A leucine on a loop of the target, a YokE-like PH domain-containing protein from Amedibacillus dolichus, lies between two helices of an 80-residue minibinder. All structures and binding outcomes here are computed, and none comes from an experiment.

Target sequence: MKESDVEGILHRHGYVFQEHATIYATIKPGVAAYQIGLKQTMFSNKEHLLHVNEKGIIILVLDEMSGTILEDSIVLLPLEDIQQVEIIPKSFAFRLVIRTKQGDLEYNIRKTTLGAPWHKHNLIYFLHAFEVSS

Starting binder: HKTPEEEFKEFIKFKNRYYSLFKQTLKEQDLSKEELVGLIEHVYDMFKNLFGKSPNFEKYKKMMIEMFKKVVKLYIKLKQ

The predicted pose of the binder on its target:
């Protein structure tokens, strides 16, 4: 998937696209994901894109069969609902915890992805954004 | 609701897509052995998620393992 595909989809749905703000992430099993309005598609499709902008975090669910964005499953976590973002380094990945008023979302963020070299580049910006905010 | 033939076509499409993505990634990104293993494990987890309840799971698993062997052979060849 090209980063320009993400931009087109976000604009089509009325969201602001922030350059270098998109990463791949795998949702980890957890009860809180259900409570924040993430539905059955999120549990059956564990591959997501996370897009960080001034409004908060946009969650784009990927169809694992095709690798395309499920445009009927886009969710905004508004900035005011996010209480804390914690990033825990691992050997070849990061564990991301997003603490919200409705509960915690947990992701595994791989340093490398298949077919998307822009992920590795954007991850640098993502890590700096939350390190500075801490 | 899927016939065995429809499921097999979907599996072949999945396998071929990820083989192409592995080939592209090996050419575009300089991966360590540990990074390659992590990507293989990740694709295998997605495979289990999608096809783990299929009556044909063991057949598909064998085909996935053969694809991963090809990926490892290509990785070794590209490294030296």
């Amino acid at each position: 998937m090209k980063e320009s595909d993400v931009e087109g989809i976000l604009h089509r749905h009325g969201y602001v696209f922030q350059e270098h703000a998109t990463i791949y992430a795998t949702i980890k099993p957890g009860v809180a994901a259900y409570q924040i309005g993430l539905k059955q598609t999120m549990f059956s499709n564990k591959e997501h894109l996370l897009h960080v902008n001034e409004k908060g975090i946009i969650i784009l669910v990927l169809d694992e069969m095709s690798g395309t964005i499920l445009e009927d499953s886009i969710v905004l976590l508004p900035l005011e609902d996010i209480q804390q973002v914690e990033i825990i380094p691992k050997s070849f990945a990061f564990r991301l915890v997003i603490r919200t008023k409705q509960g915690d979302l947990e992701y595994n963020i791989r340093k490398t992805t298949l077919g998307a070299p822009w992920h590795k580049h954007n991850l640098i910006y993502f890590l700096h954004a939350f390190e500075v905010s801490s | 609701h899927k016939t065995p033939e429809e499921e097999f076509k979907e599996f072949i499409k999945f396998k071929n897509r990820y083989y192409s993505l592995f080939k592209q990634t090996l050419k575009e990104q300089d991966l360590s052995k540990e990074e390659l293993v992590g990507l293989i494990e990740h694709v295998y987890d997605m495979f289990k998620n999608l096809f783990g309840k299929s009556p044909n799971f063991e057949k598909y698993k064998k085909m996935m393992i053969e694809m991963f062997k090809k990926v490892v052979k290509l990785y070794i060849k590209l490294k030296q």

That leucine is the target's L114. Nearby, the binder also meets a loop carrying the target's E64, M65 and S66. Each candidate alters the binder and is compared with the baseline, the best design up to that point.

## Candidate 1: F14→W

Against the starting design, F14→W raises predicted affinity. On the binder's first helix, phenylalanine rests against the target's M65. Tryptophan keeps that contact and adds a hydrogen bond to the backbone of target E64. Its ring NH, which phenylalanine lacks, probably explains the gain. W14 joins the baseline.

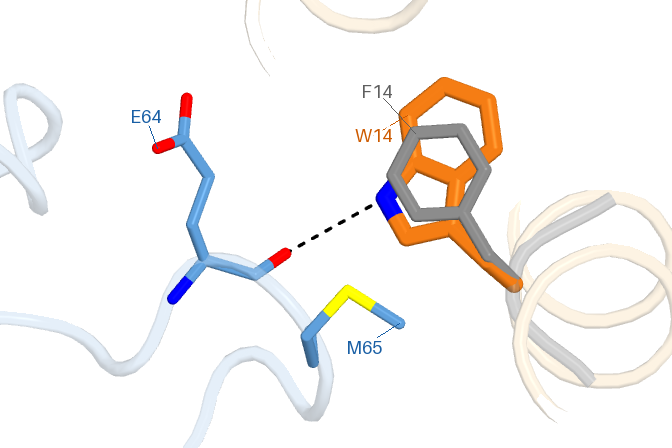
F14→W beside target E64 and M65, with the old side chain gray, the new one orange and target residues blue. Each close-up shows one of several predicted models, with close polar atoms joined by dashes; the text goes by what most predictions agree on, which may be fewer bonds.

## Candidate 2: E10→K and L21→F

The variant with E10→K and L21→F shows poorer predicted binding. In the first helix, F21 presses on target L114 and G115, which leucine only grazed, while K10 nearly loses touch with target M65. Binder Q29 lets go of target T113 and P117, and binder E35 loses a salt bridge to target K120. Neither change can be blamed alone.

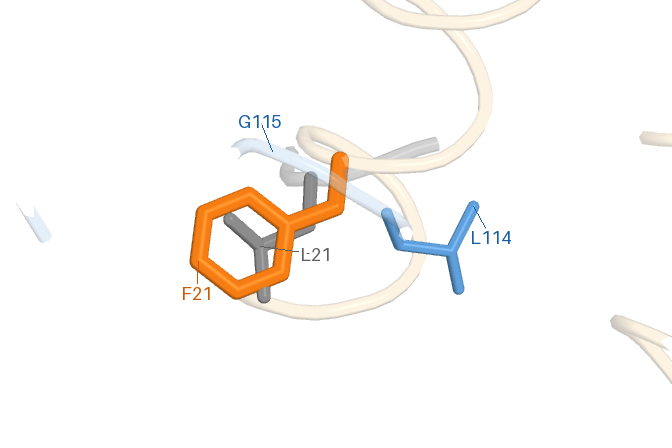
L21→F beside target L114 and G115.

## Candidate 3: Y18→R

Y18→R neither helps nor hurts modelled binding. Tyrosine lies against target L114, whereas arginine hardly reaches it, and binder Q29 loses its contacts. Possibly in compensation, binder L21 settles against L114 and binder D45 forms a salt bridge with target R110. The baseline keeps Y18.

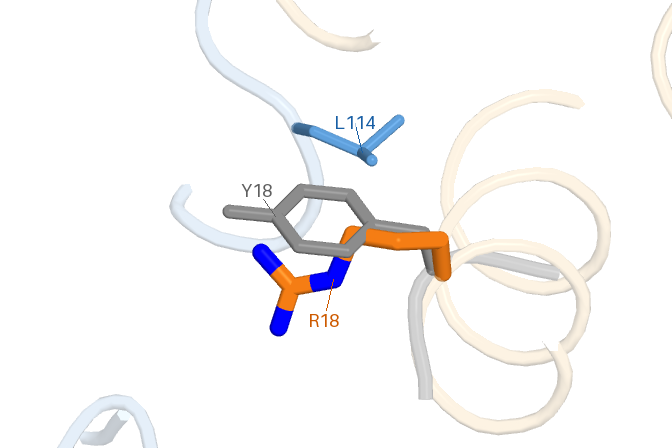
Y18→R beside target L114.

## Candidate 4: F51→M

With F51→M, the binder's predicted grip stays about as it was. Phenylalanine, on the second helix, touches target M65, while methionine finds no lasting partner. That contact seems dispensable, but with nothing gained, F51 stays.

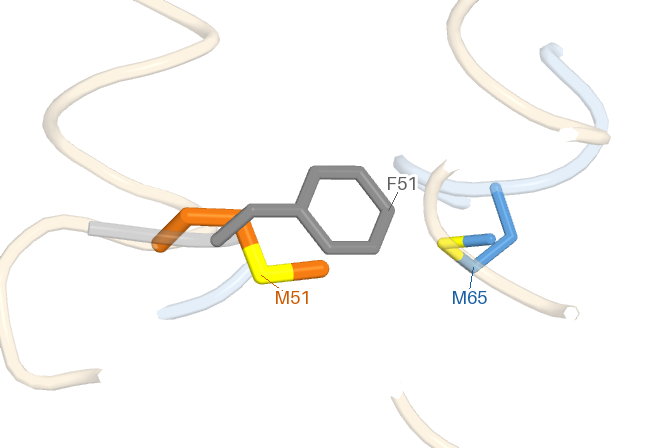
F51→M beside target M65.

## Candidate 5: L39→N and M46→I

The L39→N and M46→I variant is a keeper, predicted to bind better. On the second helix, L39 lies against target T112, T113 and L114. Asparagine still touches L114 and hydrogen-bonds to target R110 and T112, so its amide appears to suit this partly polar spot. Position 46 shifts from target E47 to E64, and binder N49 gains a hydrogen bond to the backbone of target S44. Binder E35 trades its hydrogen bond with T112 for simple contact. The changes share the credit and enter the baseline together.

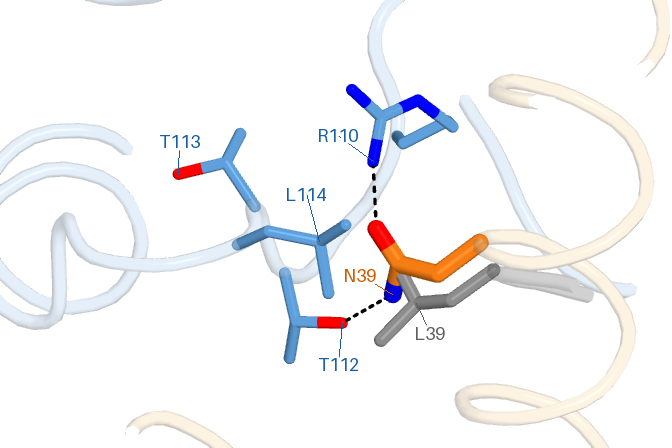
L39→N beside target R110, T112, T113 and L114.

## Candidate 6: M63→L

M63→L keeps predicted affinity at baseline. This position is on the binder's third helix, where neither side chain makes lasting contact with the target. M63 is retained.

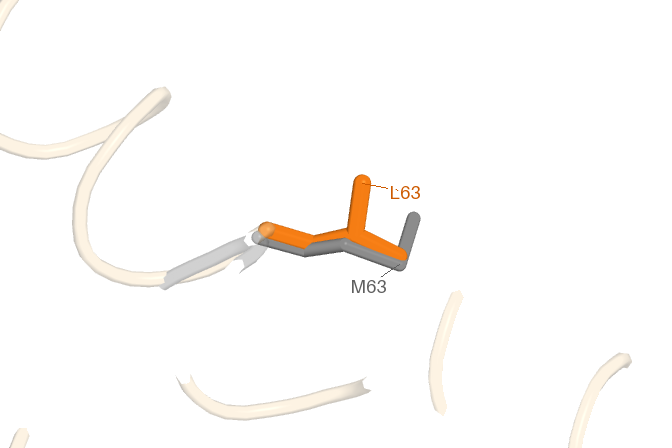
M63→L, with no target residue near enough to draw.

## Candidate 7: Q29→Y

The Q29→Y variant shows poorer modelled binding. From the loop after the binder's first helix, glutamine hydrogen-bonds to the backbone of target T113 and leans on P117. Tyrosine keeps only the P117 contact, suggesting that the ring cannot substitute for the amide. Binder W14 and N49 also lose their hydrogen bonds to the target backbone.

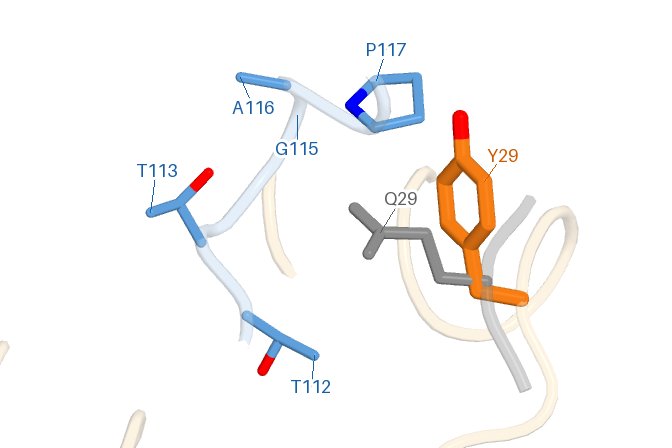
Q29→Y beside target T113, P117 and neighboring loop residues.

## Candidate 8: W14→F and N39→L

Reverting with W14→F and N39→L hurts predicted binding. The nonpolar contacts remain, but the hydrogen bonds from these positions to target E64, R110 and T112 disappear, as does that from binder R17 to the backbone of target M65. Binder E35 regains its bond to T112, apparently too little to compensate. The cost of N39→L alone is unknown.

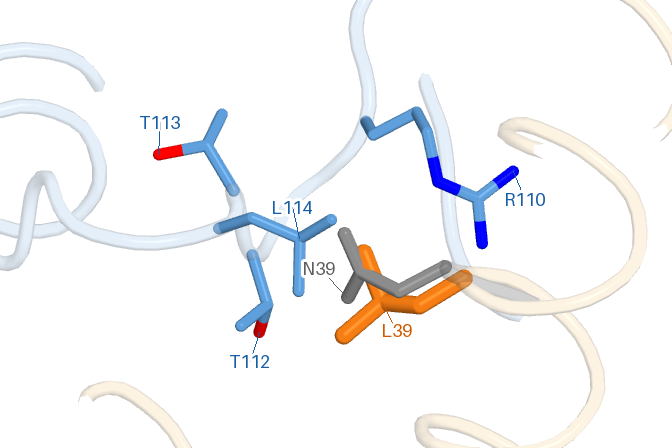
N39→L beside target R110, T112, T113 and L114.

## Candidate 9: W14→A and T25→V

Together, W14→A and T25→V loosen the predicted grip. Alanine scarcely reaches target M65 and loses the bond to E64. In the first helix, valine preserves threonine's contact with target L114 but lacks the hydroxyl to bond with the backbone of G115. Binder R17 and Q29 also lose hydrogen bonds, and new contacts from binder Y18 and L21 do not seem to make up the difference.

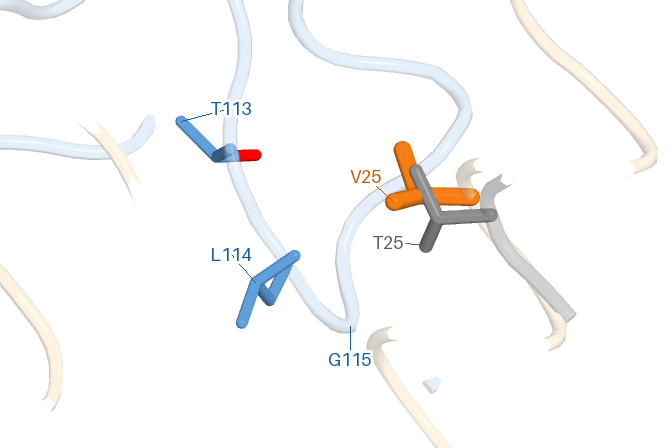
T25→V beside target T113, L114 and G115.

## Candidate 10: Q29→N

The Q29→N variant is dropped, as it is predicted to bind worse. Asparagine offers the same amide on a chain one carbon shorter. It misses the backbone of target T113 and only brushes P117, so reach probably matters as well as chemistry.

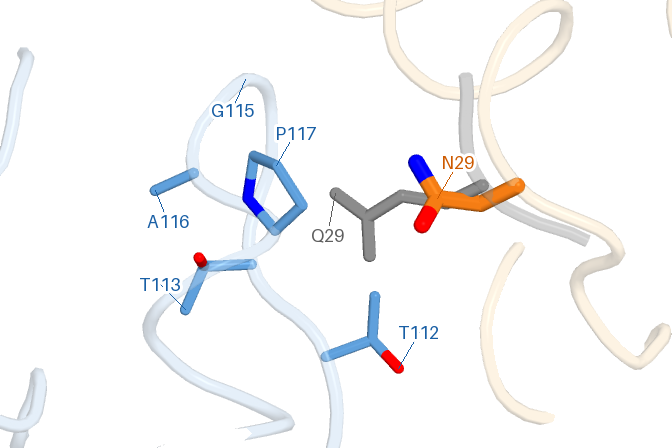
Q29→N beside target T113, P117 and neighboring loop residues.

## Candidate 11: E35→Y

Relative to the baseline, E35→Y lowers predicted affinity. Glutamate, on the second helix, touches target T112, while tyrosine spreads across F92, K111 and T112. The broader contact does not explain the decline. One possibility is that a negative charge is useful near the target's K111 and K120.

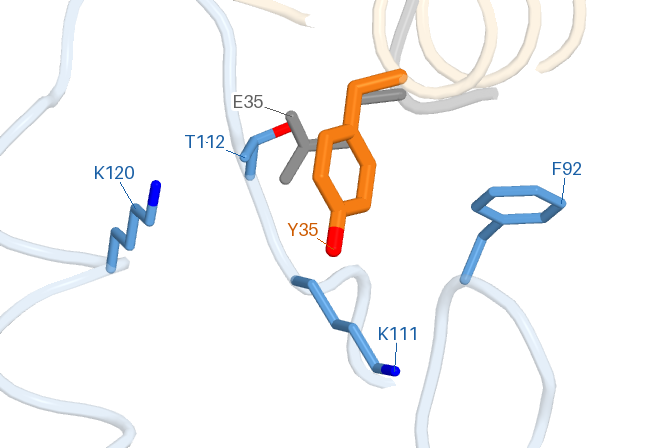
E35→Y beside target F92, K111, T112 and K120.

## Candidate 12: E35→T

The E35→T variant shows poorer computed binding. Threonine still touches target T112, but binder N39 loses its hydrogen bond to that residue. A large and a small neutral replacement both fall short, which fits a role for the charge, although E35 has no steady salt bridge in this baseline.

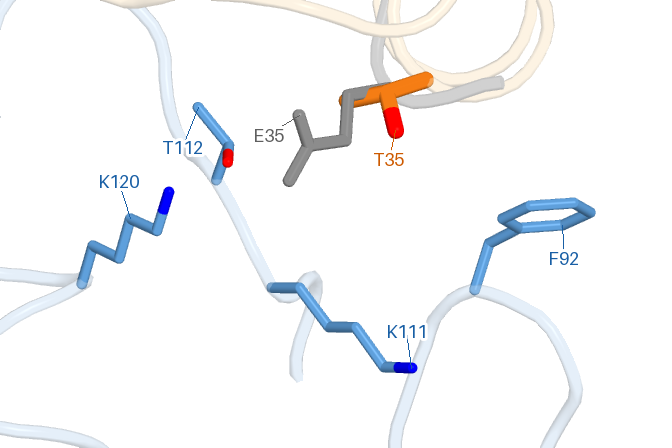
E35→T beside target F92, K111, T112 and K120.

## Candidate 13: W14→F and Q29→G

Combining W14→F with Q29→G hurts modelled binding. Phenylalanine keeps target M65 but gives up the bond to E64, and glycine has no side chain to reach T113 or P117. Binder R17 also loses its bond to the M65 backbone. Either change could contribute.

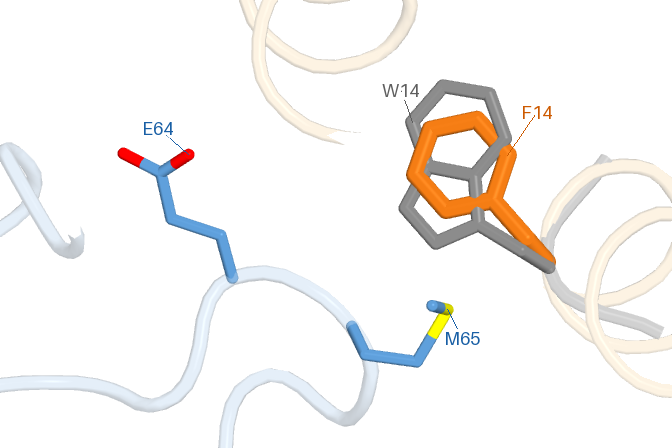
W14→F beside target E64 and M65.

## Candidate 14: Q29→M

Q29→M loosens the predicted grip greatly. Methionine is about as long as glutamine but cannot donate a hydrogen bond to the backbone of target T113. The binder can no longer be placed reliably, so the new contacts are unknown and that explanation is tentative.

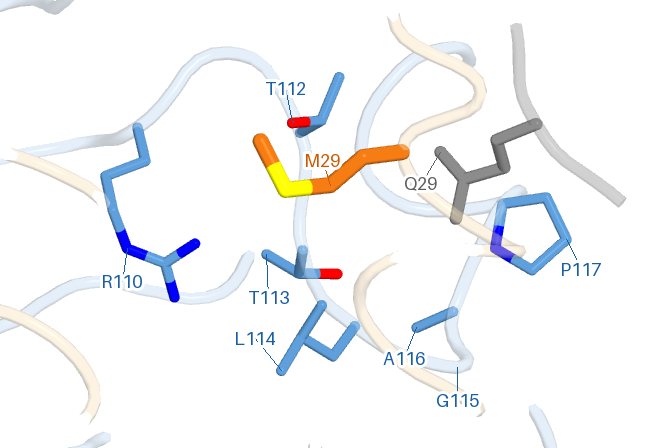
Q29→M laid onto the baseline's pose, beside target R110 and T112 through P117.

## Candidate 15: Q29→L

The Q29→L variant is discarded, with far worse predicted binding. Leucine likewise has no polar group for target T113, and its placement is again uncertain. Losing that bond is probably only part of the story, since tyrosine and asparagine lose it at less cost, and candidate 3 loses it with no net penalty.

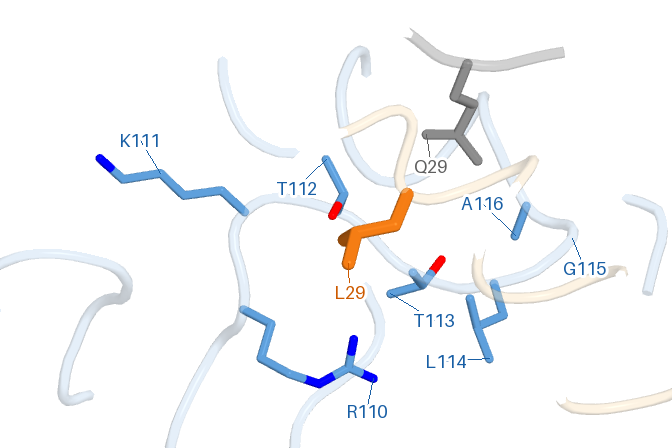
Q29→L laid onto the baseline's pose, beside target R110 through A116.

## Candidate 16: E10→L and L50→F

Compared with the baseline, E10→L with L50→F lowers predicted affinity. L10 meets target M65 more fully than glutamate does, and F50, on the second helix, adds target S44 to leucine's contacts with E64 and M65. However, binder W14, R17 and N49 all lose hydrogen bonds to the target backbone. The added nonpolar bulk may disturb their alignment.

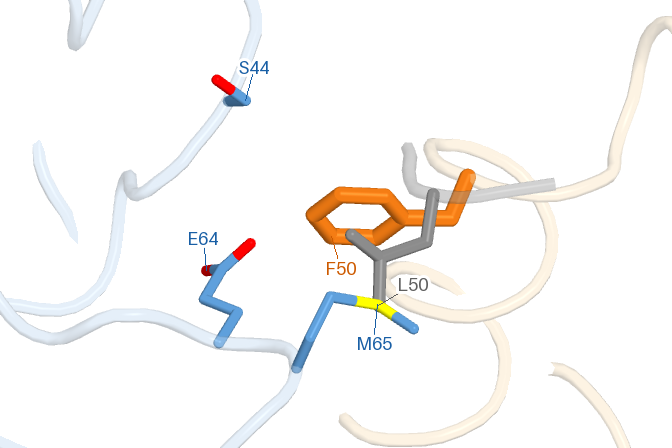
L50→F beside target S44, E64 and M65.

## Candidate 17: T25→H and I46→N

The variant with T25→H and I46→N shows much poorer predicted binding. Histidine touches target L114 but loses threonine's bond to the G115 backbone. Where isoleucine rested against target E64, asparagine only skims E47 and E64. Binder Q29 disengages and binder R17 loses its bond to target M65. Both patches appear disturbed, and the changes cannot be separated.

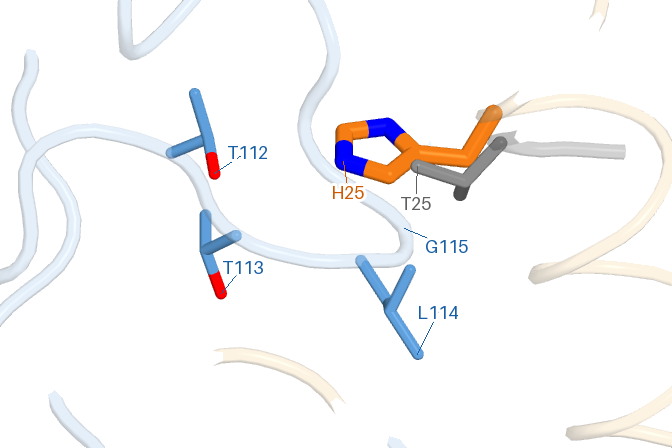
T25→H beside target T112, T113, L114 and G115.

## What this target wants

The best design is candidate 5, which carries F14→W, L39→N and M46→I. It is predicted to bind far better than the start, with a confidently modelled interface.

Final binder: HKTPEEEFKEFIKWKNRYYSLFKQTLKEQDLSKEELVGNIEHVYDIFKNLFGKSPNFEKYKKMMIEMFKKVVKLYIKLKQ

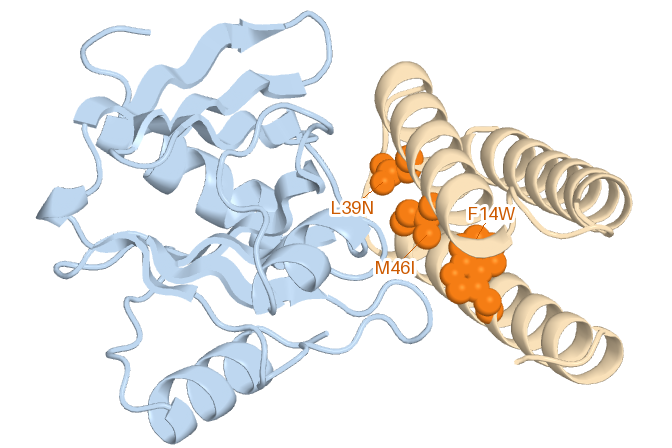
The final complex, with the target pale blue, the binder pale orange and side chains that differ from the start as orange spheres.

The predictions favor nonpolar contact around target L114 and M65, combined with hydrogen bonds to the surrounding loops. At the M65 patch, they favor tryptophan at binder position 14, whose ring covers M65 and bonds to the E64 backbone. Binder R17, I46, N49 and L50 complete that side.

Around target L114, the clearest preference is for glutamine at binder position 29, an amide long enough to reach the T113 backbone. A negative side chain appears preferable at 35. The small hydroxyl of T25 and the amide of N39 also fit well, though they, like I46, are only tested alongside other changes. Binder Y18 and F22 supply aromatic contact with L114. Positions 18, 51 and 63 each tolerate the one replacement tried.

The predictions argue against nonpolar or shorter residues at 29, against removing the charge at 35, and against adding bulk at the expense of existing hydrogen bonds.